An antibody at this site on the RanBP2-type domain-containing protein of the Fusarium solani species complex faces two kinds of chemistry. Nonpolar loop residues, which gain from burial, lie beside charged and polar groups, which give up water at a cost. Nothing here has been assayed: all structures and effects on binding are computed predictions.

Target: MTSVIRGDHTHWACPLPLPGWPGIKCDQGNDMSTEYCKNCKQKRAVKAKALNRNGDKIGKLAEITAGGEELWDYS

Starting Fv: VH: EVKLVESGGDLVKPGGSLKLSCAASGFTLFLYPMSWVRQTPDKRLEWVATIGHSEDSIYYPDSVKGRFTISRDNAKNTLYLQMSSLKSEDTAMYYCARGRLLTWGFFEYWGQGTTVTVSS VL: DIELTQSPSSLTVTAGEKVTMSCKSSQSLYVSYYGKNALTWYQQKPGQPPKLLIYWASTRASGVPDRFTGSGSGRDFTLTISSVQAEDLAVYYCQNSNPTSRTFGAGTKLELK

Backbone model:
Amino acid sequence: MTSVIRGDHTHWACPLPLPGWPGIKCDQGNDMSTEYCKNCKQKRAVKAKALNRNGDKIGKLAEITAGGEELWDYS
Amino acid sequence: EVKLVESGGDLVKPGGSLKLSCAASGFTLFLYPMSWVRQTPDKRLEWVATIGHSEDSIYYPDSVKGRFTISRDNAKNTLYLQMSSLKSEDTAMYYCARGRLLTWGFFEYWGQGTTVTVSS
Amino acid sequence: DIELTQSPSSLTVTAGEKVTMSCKSSQSLYVSYYGKNALTWYQQKPGQPPKLLIYWASTRASGVPDRFTGSGSGRDFTLTISSVQAEDLAVYYCQNSNPTSRTFGAGTKLELK
Repeated sequence: MTSVIRGDHTHWACPLPLPGWPGIKCDQGNDMSTEYCKNCKQKRAVKAKALNRNGDKIGKLAEITAGGEELWDYS
Repeated sequence: EVKLVESGGDLVKPGGSLKLSCAASGFTLFLYPMSWVRQTPDKRLEWVATIGHSEDSIYYPDSVKGRFTISRDNAKNTLYLQMSSLKSEDTAMYYCARGRLLTWGFFEYWGQGTTVTVSS
Repeated sequence: DIELTQSPSSLTVTAGEKVTMSCKSSQSLYVSYYGKNALTWYQQKPGQPPKLLIYWASTRASGVPDRFTGSGSGRDFTLTISSVQAEDLAVYYCQNSNPTSRTFGAGTKLELK
């Protein structure tokens, strides 16, 4: 786990349930510069997928510390 | 300008396979929900597949589940539909369609379609 | 599985007339989280792909003329054309916009005299 963002980590996918449609994940892709999902409007949460510019999964958000620091797992 | 161009439609025998392509331009494919919708000869519209951002948001109706696979090649900005175990009821015009958001299940942009005929 | 029943199957009218067509759902399409009904209307002119007309039961898509009005809630929905024009010759489809069950009605064909 690391707080250092990989240079190819350009996007993230929302891991949260799709609002209004139980049993479905949001899975919306978002630019890393955006902390809130453009679809569900929720803040980036643990289990968010780390994506490169081609949309490939390269990791996940493993932990958010009490101070709000994001720790990513790229393994 | 958003543009979707389908290709790969053909005449195939029952039990056969076919792979359709949809070349997308004017937008980055993986940032939008993409779907295949077919129109049968009697003019009925049937949704057949949707892909969101990843395999976690791939959806099929029961009529094609296990036989059709939606996928994309983001580097080529191209959507695919791999069809197998084809049946006569799969005969249709196949449209590539883009949605606005995954939570909104409507189809905002449509291609011109490619024709698949399944016949002995 | 959600079924949509459109009626009538076809209409023949004179230009300038008001037209109303129905879409009835086997289950409610109301989505409480959004406070809206997940019902979409498409227009398909001869030889063309479908075109988005109305979404969330009553919101016109960009570029759709004001003469098109979607209404209804729950299971019962209506598309109204206040004054039909020659270019409105088409088949009109309703769609359940549930992201995992995107079913269509059989369509209403609009013909002009």

Binder residues are marked HC (heavy chain) or LC (light chain) and numbered sequentially along each chain; unmarked residues are the target's. Each mutant is built on the template, the best design so far.

## Mutant 1

HC H53Y/S57R accompanies LC Y34I/A38M. In the template, HC H53 lies against D27, G29 and L51, HC S57 hydrogen-bonds to D27, LC Y34 to the P19 backbone, and LC A38 touches W21. The mutations weaken the predicted association. Both hydrogen bonds disappear, and new packing, including LC I34 against W21, probably fails to compensate.

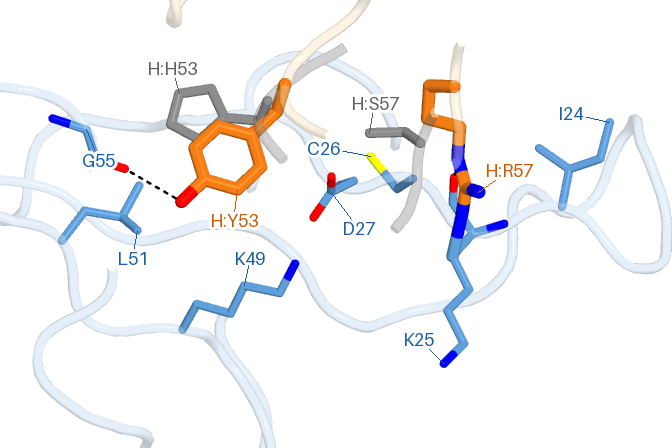
HC H53Y/S57R near K25, D27 and L51, with old side chains gray, new ones orange and target residues blue. In every panel, a dashed line is a polar contact in that particular model; the text counts only contacts that most of the models share.

## Mutant 2

HC Y59F/L102P joins LC Y33L/P99K. HC Y59 rests on I24, HC L102 grazes K25 and C26, LC Y33 covers P19 and G20, and LC P99 meets W21. This mutant is predicted to perform far worse than the template. It cannot be placed reliably, so contacts offer no explanation.

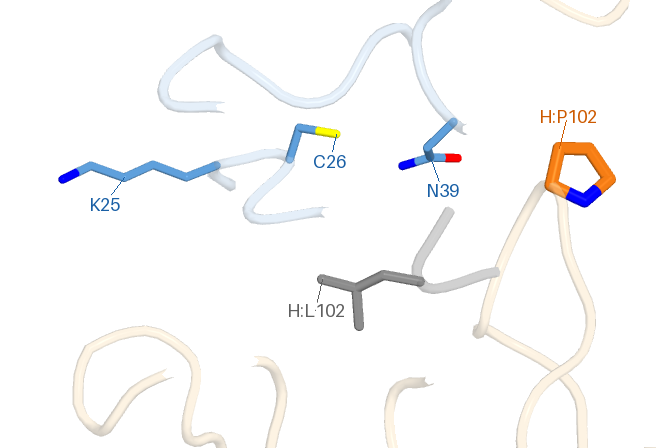
HC L102P laid onto the template's pose, near K25, C26 and N39.

## Mutant 3

HC H53Q/L101P with LC Y33D/P99V replaces side chains touching, respectively, the D27 strand, N39, P19 and W21. The predicted consequence for complex formation is a large loss. The binding geometry is again uncertain. Mutants 2 and 3 both remove LC Y33 and LC P99, suggesting that at least one helps seat the target's nonpolar loop.

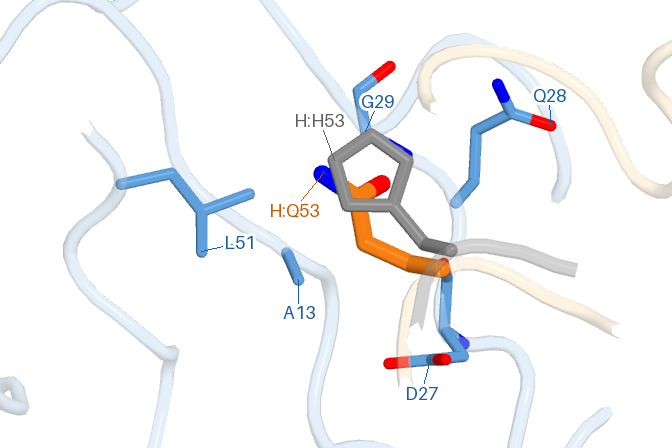
HC H53Q near D27, G29 and L51.

## Mutant 4

HC F30Y/D56S alters a ring lying against H11 and R53 through G55, and an aspartate that pairs with K49 but sits near the like-charged D27. Modelled association weakens. HC Y30 adds hydrogen bonds to H11 and the R53 backbone, but HC S56 forms no salt bridge, plausibly the greater cost.

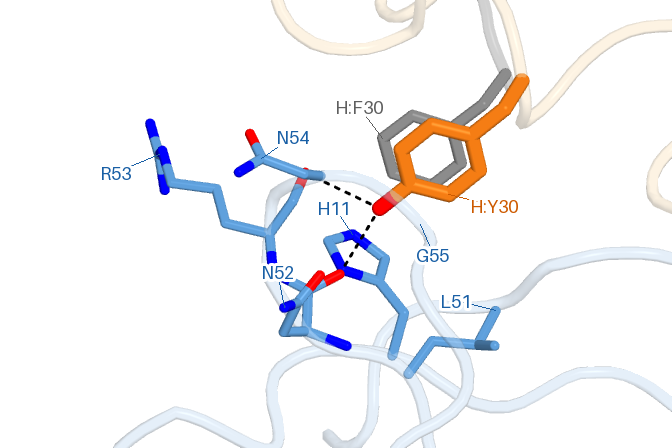
HC F30Y near H11, R53 and N54.

## Mutant 5

HC S57Y/Y59N changes a hydrogen-bond partner of D27 and a ring on I24. Predicted performance is on par with the template, which stays. HC Y57 takes over the I24 contact that HC N59 abandons, perhaps balancing the exchange.

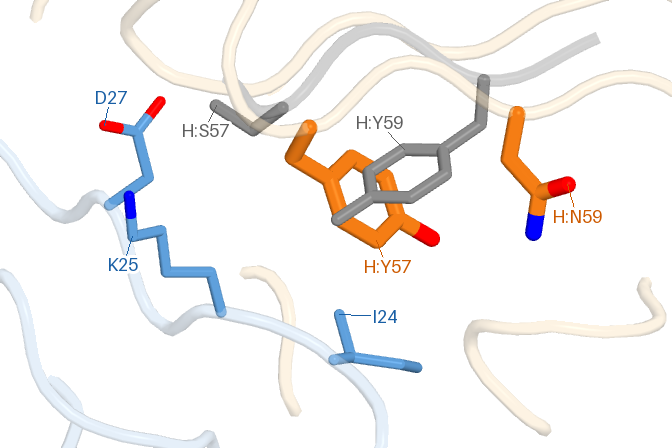
HC S57Y/Y59N near I24, K25 and D27.

## Mutant 6

HC Y59W and LC T100L enlarge two residues touching I24. The computed effect on complex formation is negligible. Both replacements still meet I24, where extra bulk apparently adds little.

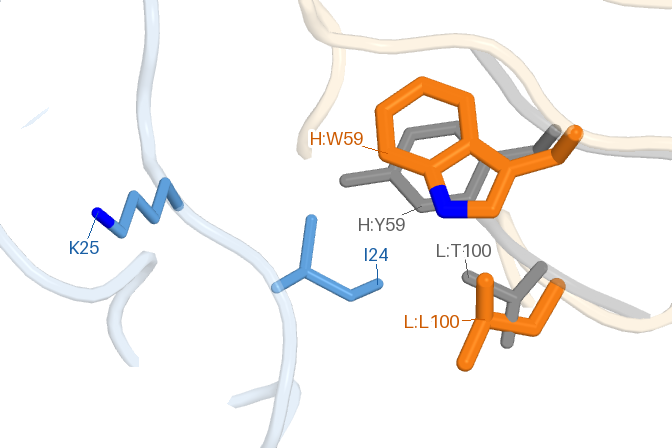
HC Y59W and LC T100L near I24 and K25.

## Mutant 7

HC S57Y/L102A comes with LC N98M/P99F. The original HC residues bond to D27 and skim K25 and C26; both LC residues touch W21. Predicted association is essentially unaltered. The HC A102 backbone bonds to Q28 and LC F99 spans W21 and I24, but LC Y34 releases P19, possibly cancelling these gains.

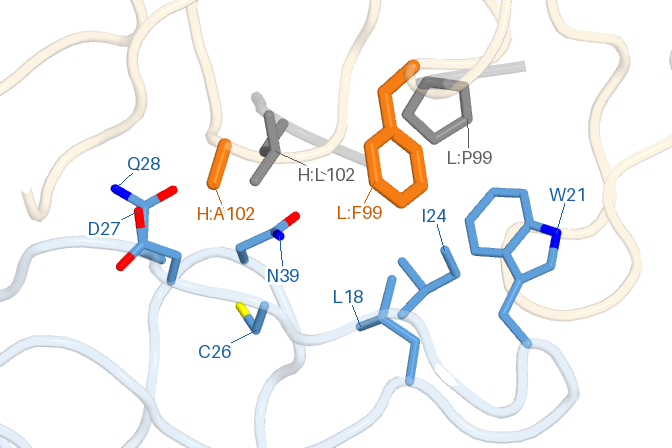
HC L102A and LC P99F near W21, I24 and Q28.

## Mutant 8

HC F30E/L101P replaces the ring beside H11 and R53 and a leucine on N39. The mutant is predicted to match the template, which is retained. Both new residues make only marginal contact, but the binder shifts, and fresh hydrogen bonds from HC H53 to N39 and HC S57 to the K25 backbone may compensate.

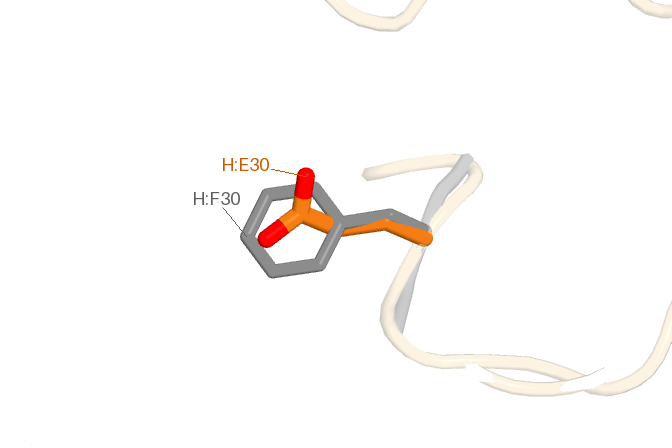
HC F30E, with the old binder laid onto the new pose and no target residue close enough to draw.

## Mutant 9

HC T28R/H53L/D56E/F106S changes the histidine over D27, G29 and L51, the aspartate paired with K49, and two residues lacking steady contact. The predicted result is a gain in complex formation, and this mutant becomes the template.

HC L53 lies against A13 and D27, bonding to the latter through its backbone. HC E56 pairs with K25, HC R28 brushes R53, and HC S106 stays unengaged. HC L31 also gains a main-chain hydrogen bond with G29. The longer acid may escape repulsion from D27 while keeping a salt bridge, although no mutation can be credited alone.

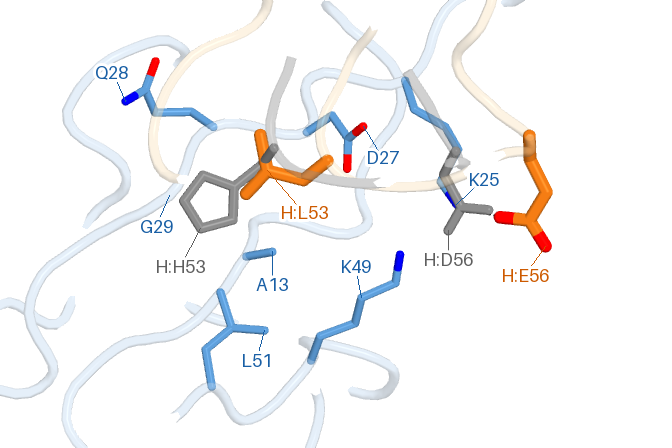
HC H53L/D56E near A13, K25, D27 and K49.

## Mutant 10

The mutations are HC L31S/L53F/S57P/Y59L. In order, the old residues contact H11, Q28 and G29; A13 and D27; D27; and I24. Predicted performance falls far below the template's. HC S31 keeps only its backbone bond to Q28, HC F53 leaves A13, HC P57 has no hydroxyl for D27, and HC L59 misses I24. Fit along the target's strands probably suffers.

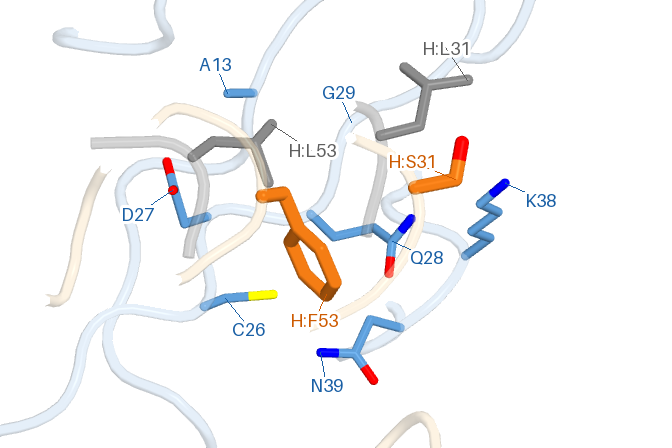
HC L31S/L53F near A13, D27, Q28 and G29.

## Mutant 11

HC L102P/W104E replaces a leucine that now touches N39 and K41, with a backbone bond to N39, and a tryptophan covering L18 and I24. The prediction for complex formation is a loss. HC P102 loses that bond, perhaps because proline constrains the backbone and lacks an amide hydrogen, while HC E104 finds no steady partner.

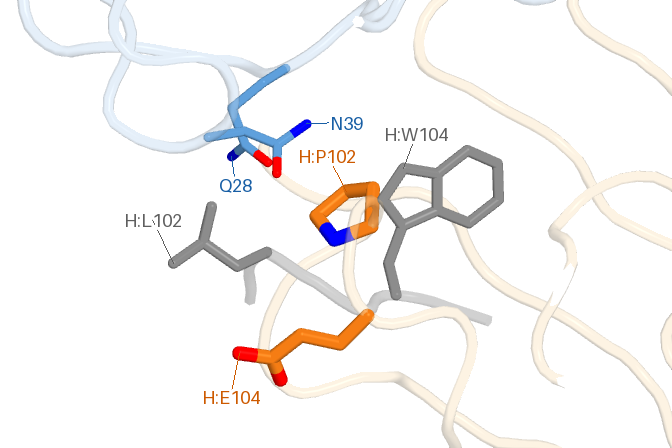
HC L102P/W104E near Q28 and N39, with the old binder laid onto the new pose.

## Mutant 12

HC L31Y/W104V enlarges the leucine on H11 and G29 and shrinks the tryptophan on L18 and I24. Predicted association weakens. HC Y31 adds hydrogen bonds to H11 and D31, but HC V104 reaches only L18, and HC Y32 loses its Q28 contact and K38 bond. These losses seem to outweigh the additions.

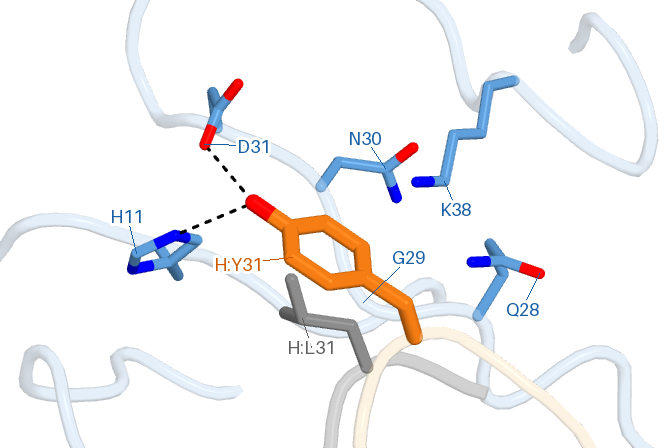
HC L31Y near H11, G29 and D31.

## Mutant 13

HC L31Y/W104T revisits the same contacts, with threonine replacing the tryptophan. It too performs worse than the template in the model. HC Y31 makes the same bonds, HC T104 disengages, and HC Y32 again lets go. The shared tyrosine may disturb its neighbour, but its effect cannot be separated from the tryptophan's removal.

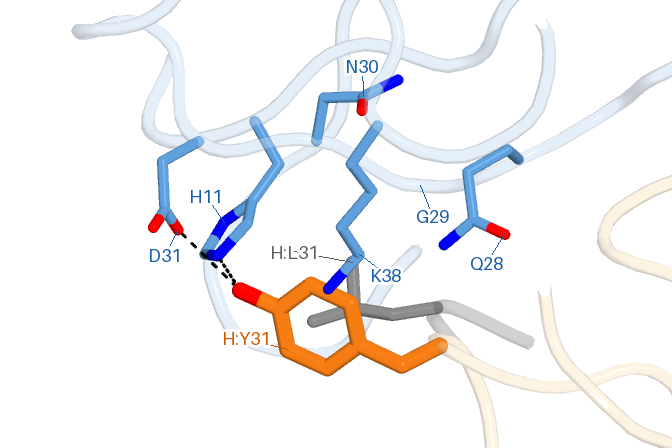
HC L31Y near H11, D31 and K38.

## Mutant 14

HC E56Q/L101S changes the partner of K25 and the leucine on N39. The computed consequence is a loss in complex formation. HC Q56 has no steady contact, and HC S101 only grazes K38 and N39. As in mutant 4, the missing charge is a likely contributor.

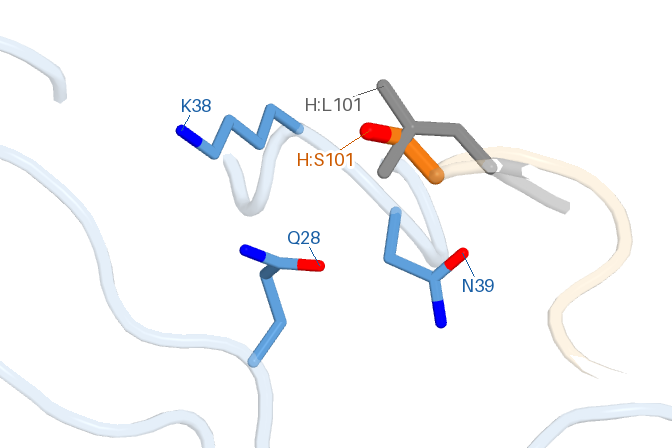
HC L101S near Q28, K38 and N39.

## Mutant 15

HC E55P/W104R replaces an unengaged glutamate and the tryptophan on L18 and I24. The pair strengthens the predicted association and enters the template. HC R104 hydrogen-bonds to Q28 and the C26 backbone, while HC P55 merely brushes K49. A long donor may reach polar groups that glutamate, valine and threonine cannot engage, though proline could also help by stiffening its loop.

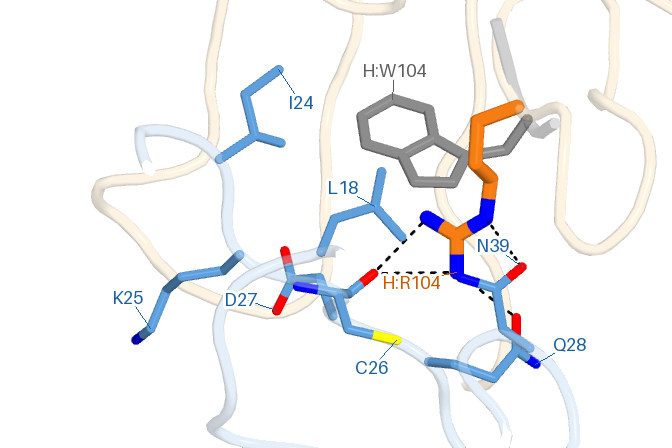
HC W104R near L18, I24, C26 and Q28.

## Mutant 16

HC R28E/R104D reverses two charges. HC R28 now bonds to the R53 backbone, and HC R104 to C26 and Q28. The mutant is expected to perform far worse than the template. HC E28 loses contact and HC D104 scarcely reaches W21, probably because carboxylates cannot donate hydrogen bonds to backbone carbonyls.

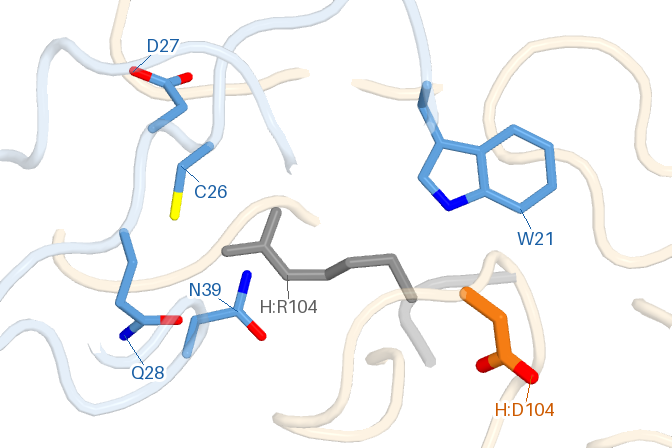
HC R104D near W21, C26 and Q28.

## Mutant 17

LC T100V/S101Y alters a threonine on I24 and a serine without steady contact. The model indicates a gain in complex formation, and both mutations are kept. LC V100 stays on I24, and LC Y101 remains unengaged. LC A38 gains contact with W21 and LC P99 with L18, while LC Y34 leaves W21 and LC N98 loses its bond to it. Trading a hydroxyl for a methyl may suit this nonpolar patch, or the tyrosine may act indirectly.

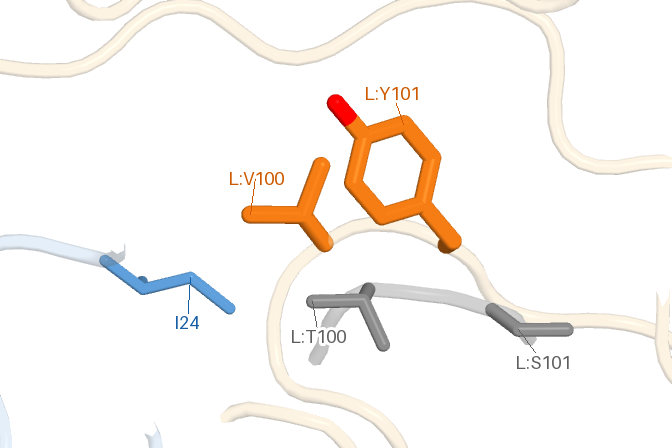
LC T100V/S101Y near I24.

## What the site favors

Mutant 17 is the best design overall, predicted to bind far better than the start. It carries HC T28R/H53L/E55P/D56E/W104R/F106S and LC T100V/S101Y.

Final Fv: VH: EVKLVESGGDLVKPGGSLKLSCAASGFRLFLYPMSWVRQTPDKRLEWVATIGLSPESIYYPDSVKGRFTISRDNAKNTLYLQMSSLKSEDTAMYYCARGRLLTRGSFEYWGQGTTVTVSS VL: DIELTQSPSSLTVTAGEKVTMSCKSSQSLYVSYYGKNALTWYQQKPGQPPKLLIYWASTRASGVPDRFTGSGSGRDFTLTISSVQAEDLAVYYCQNSNPVYRTFGAGTKLELK

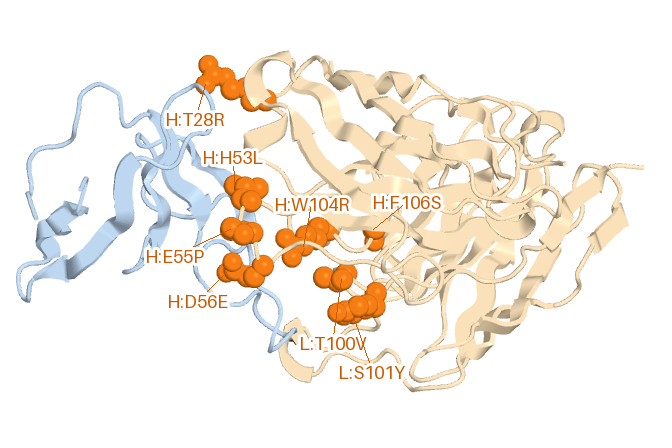
The final complex, with the target pale blue, the binder pale orange and side chains that differ from the start as orange spheres.

Because mutations always come in groups, preferences at single positions remain inferences. Over the loop from L18 to I24, the predictions favor largely nonpolar cover from LC V31, LC Y33, LC Y34, LC P99 and LC V100. Along the strands, they favor leucines at HC 31 and HC 53, combining packing with backbone hydrogen bonds, and small hydroxyl side chains at HC 54 and HC 57 for D27. HC F30 covers H11 and L51, while HC Y32, HC L101 and HC L102 line the loop around N39.

The preferred charges are a long acid at HC 56 for K25 and an arginine at HC 104 for the backbone around C26. The predictions disfavor combinations that neutralize HC 56, put acidic or short residues at HC 104, place aromatic rings at HC 31 or HC 53, introduce proline at HC 102, or remove LC Y33.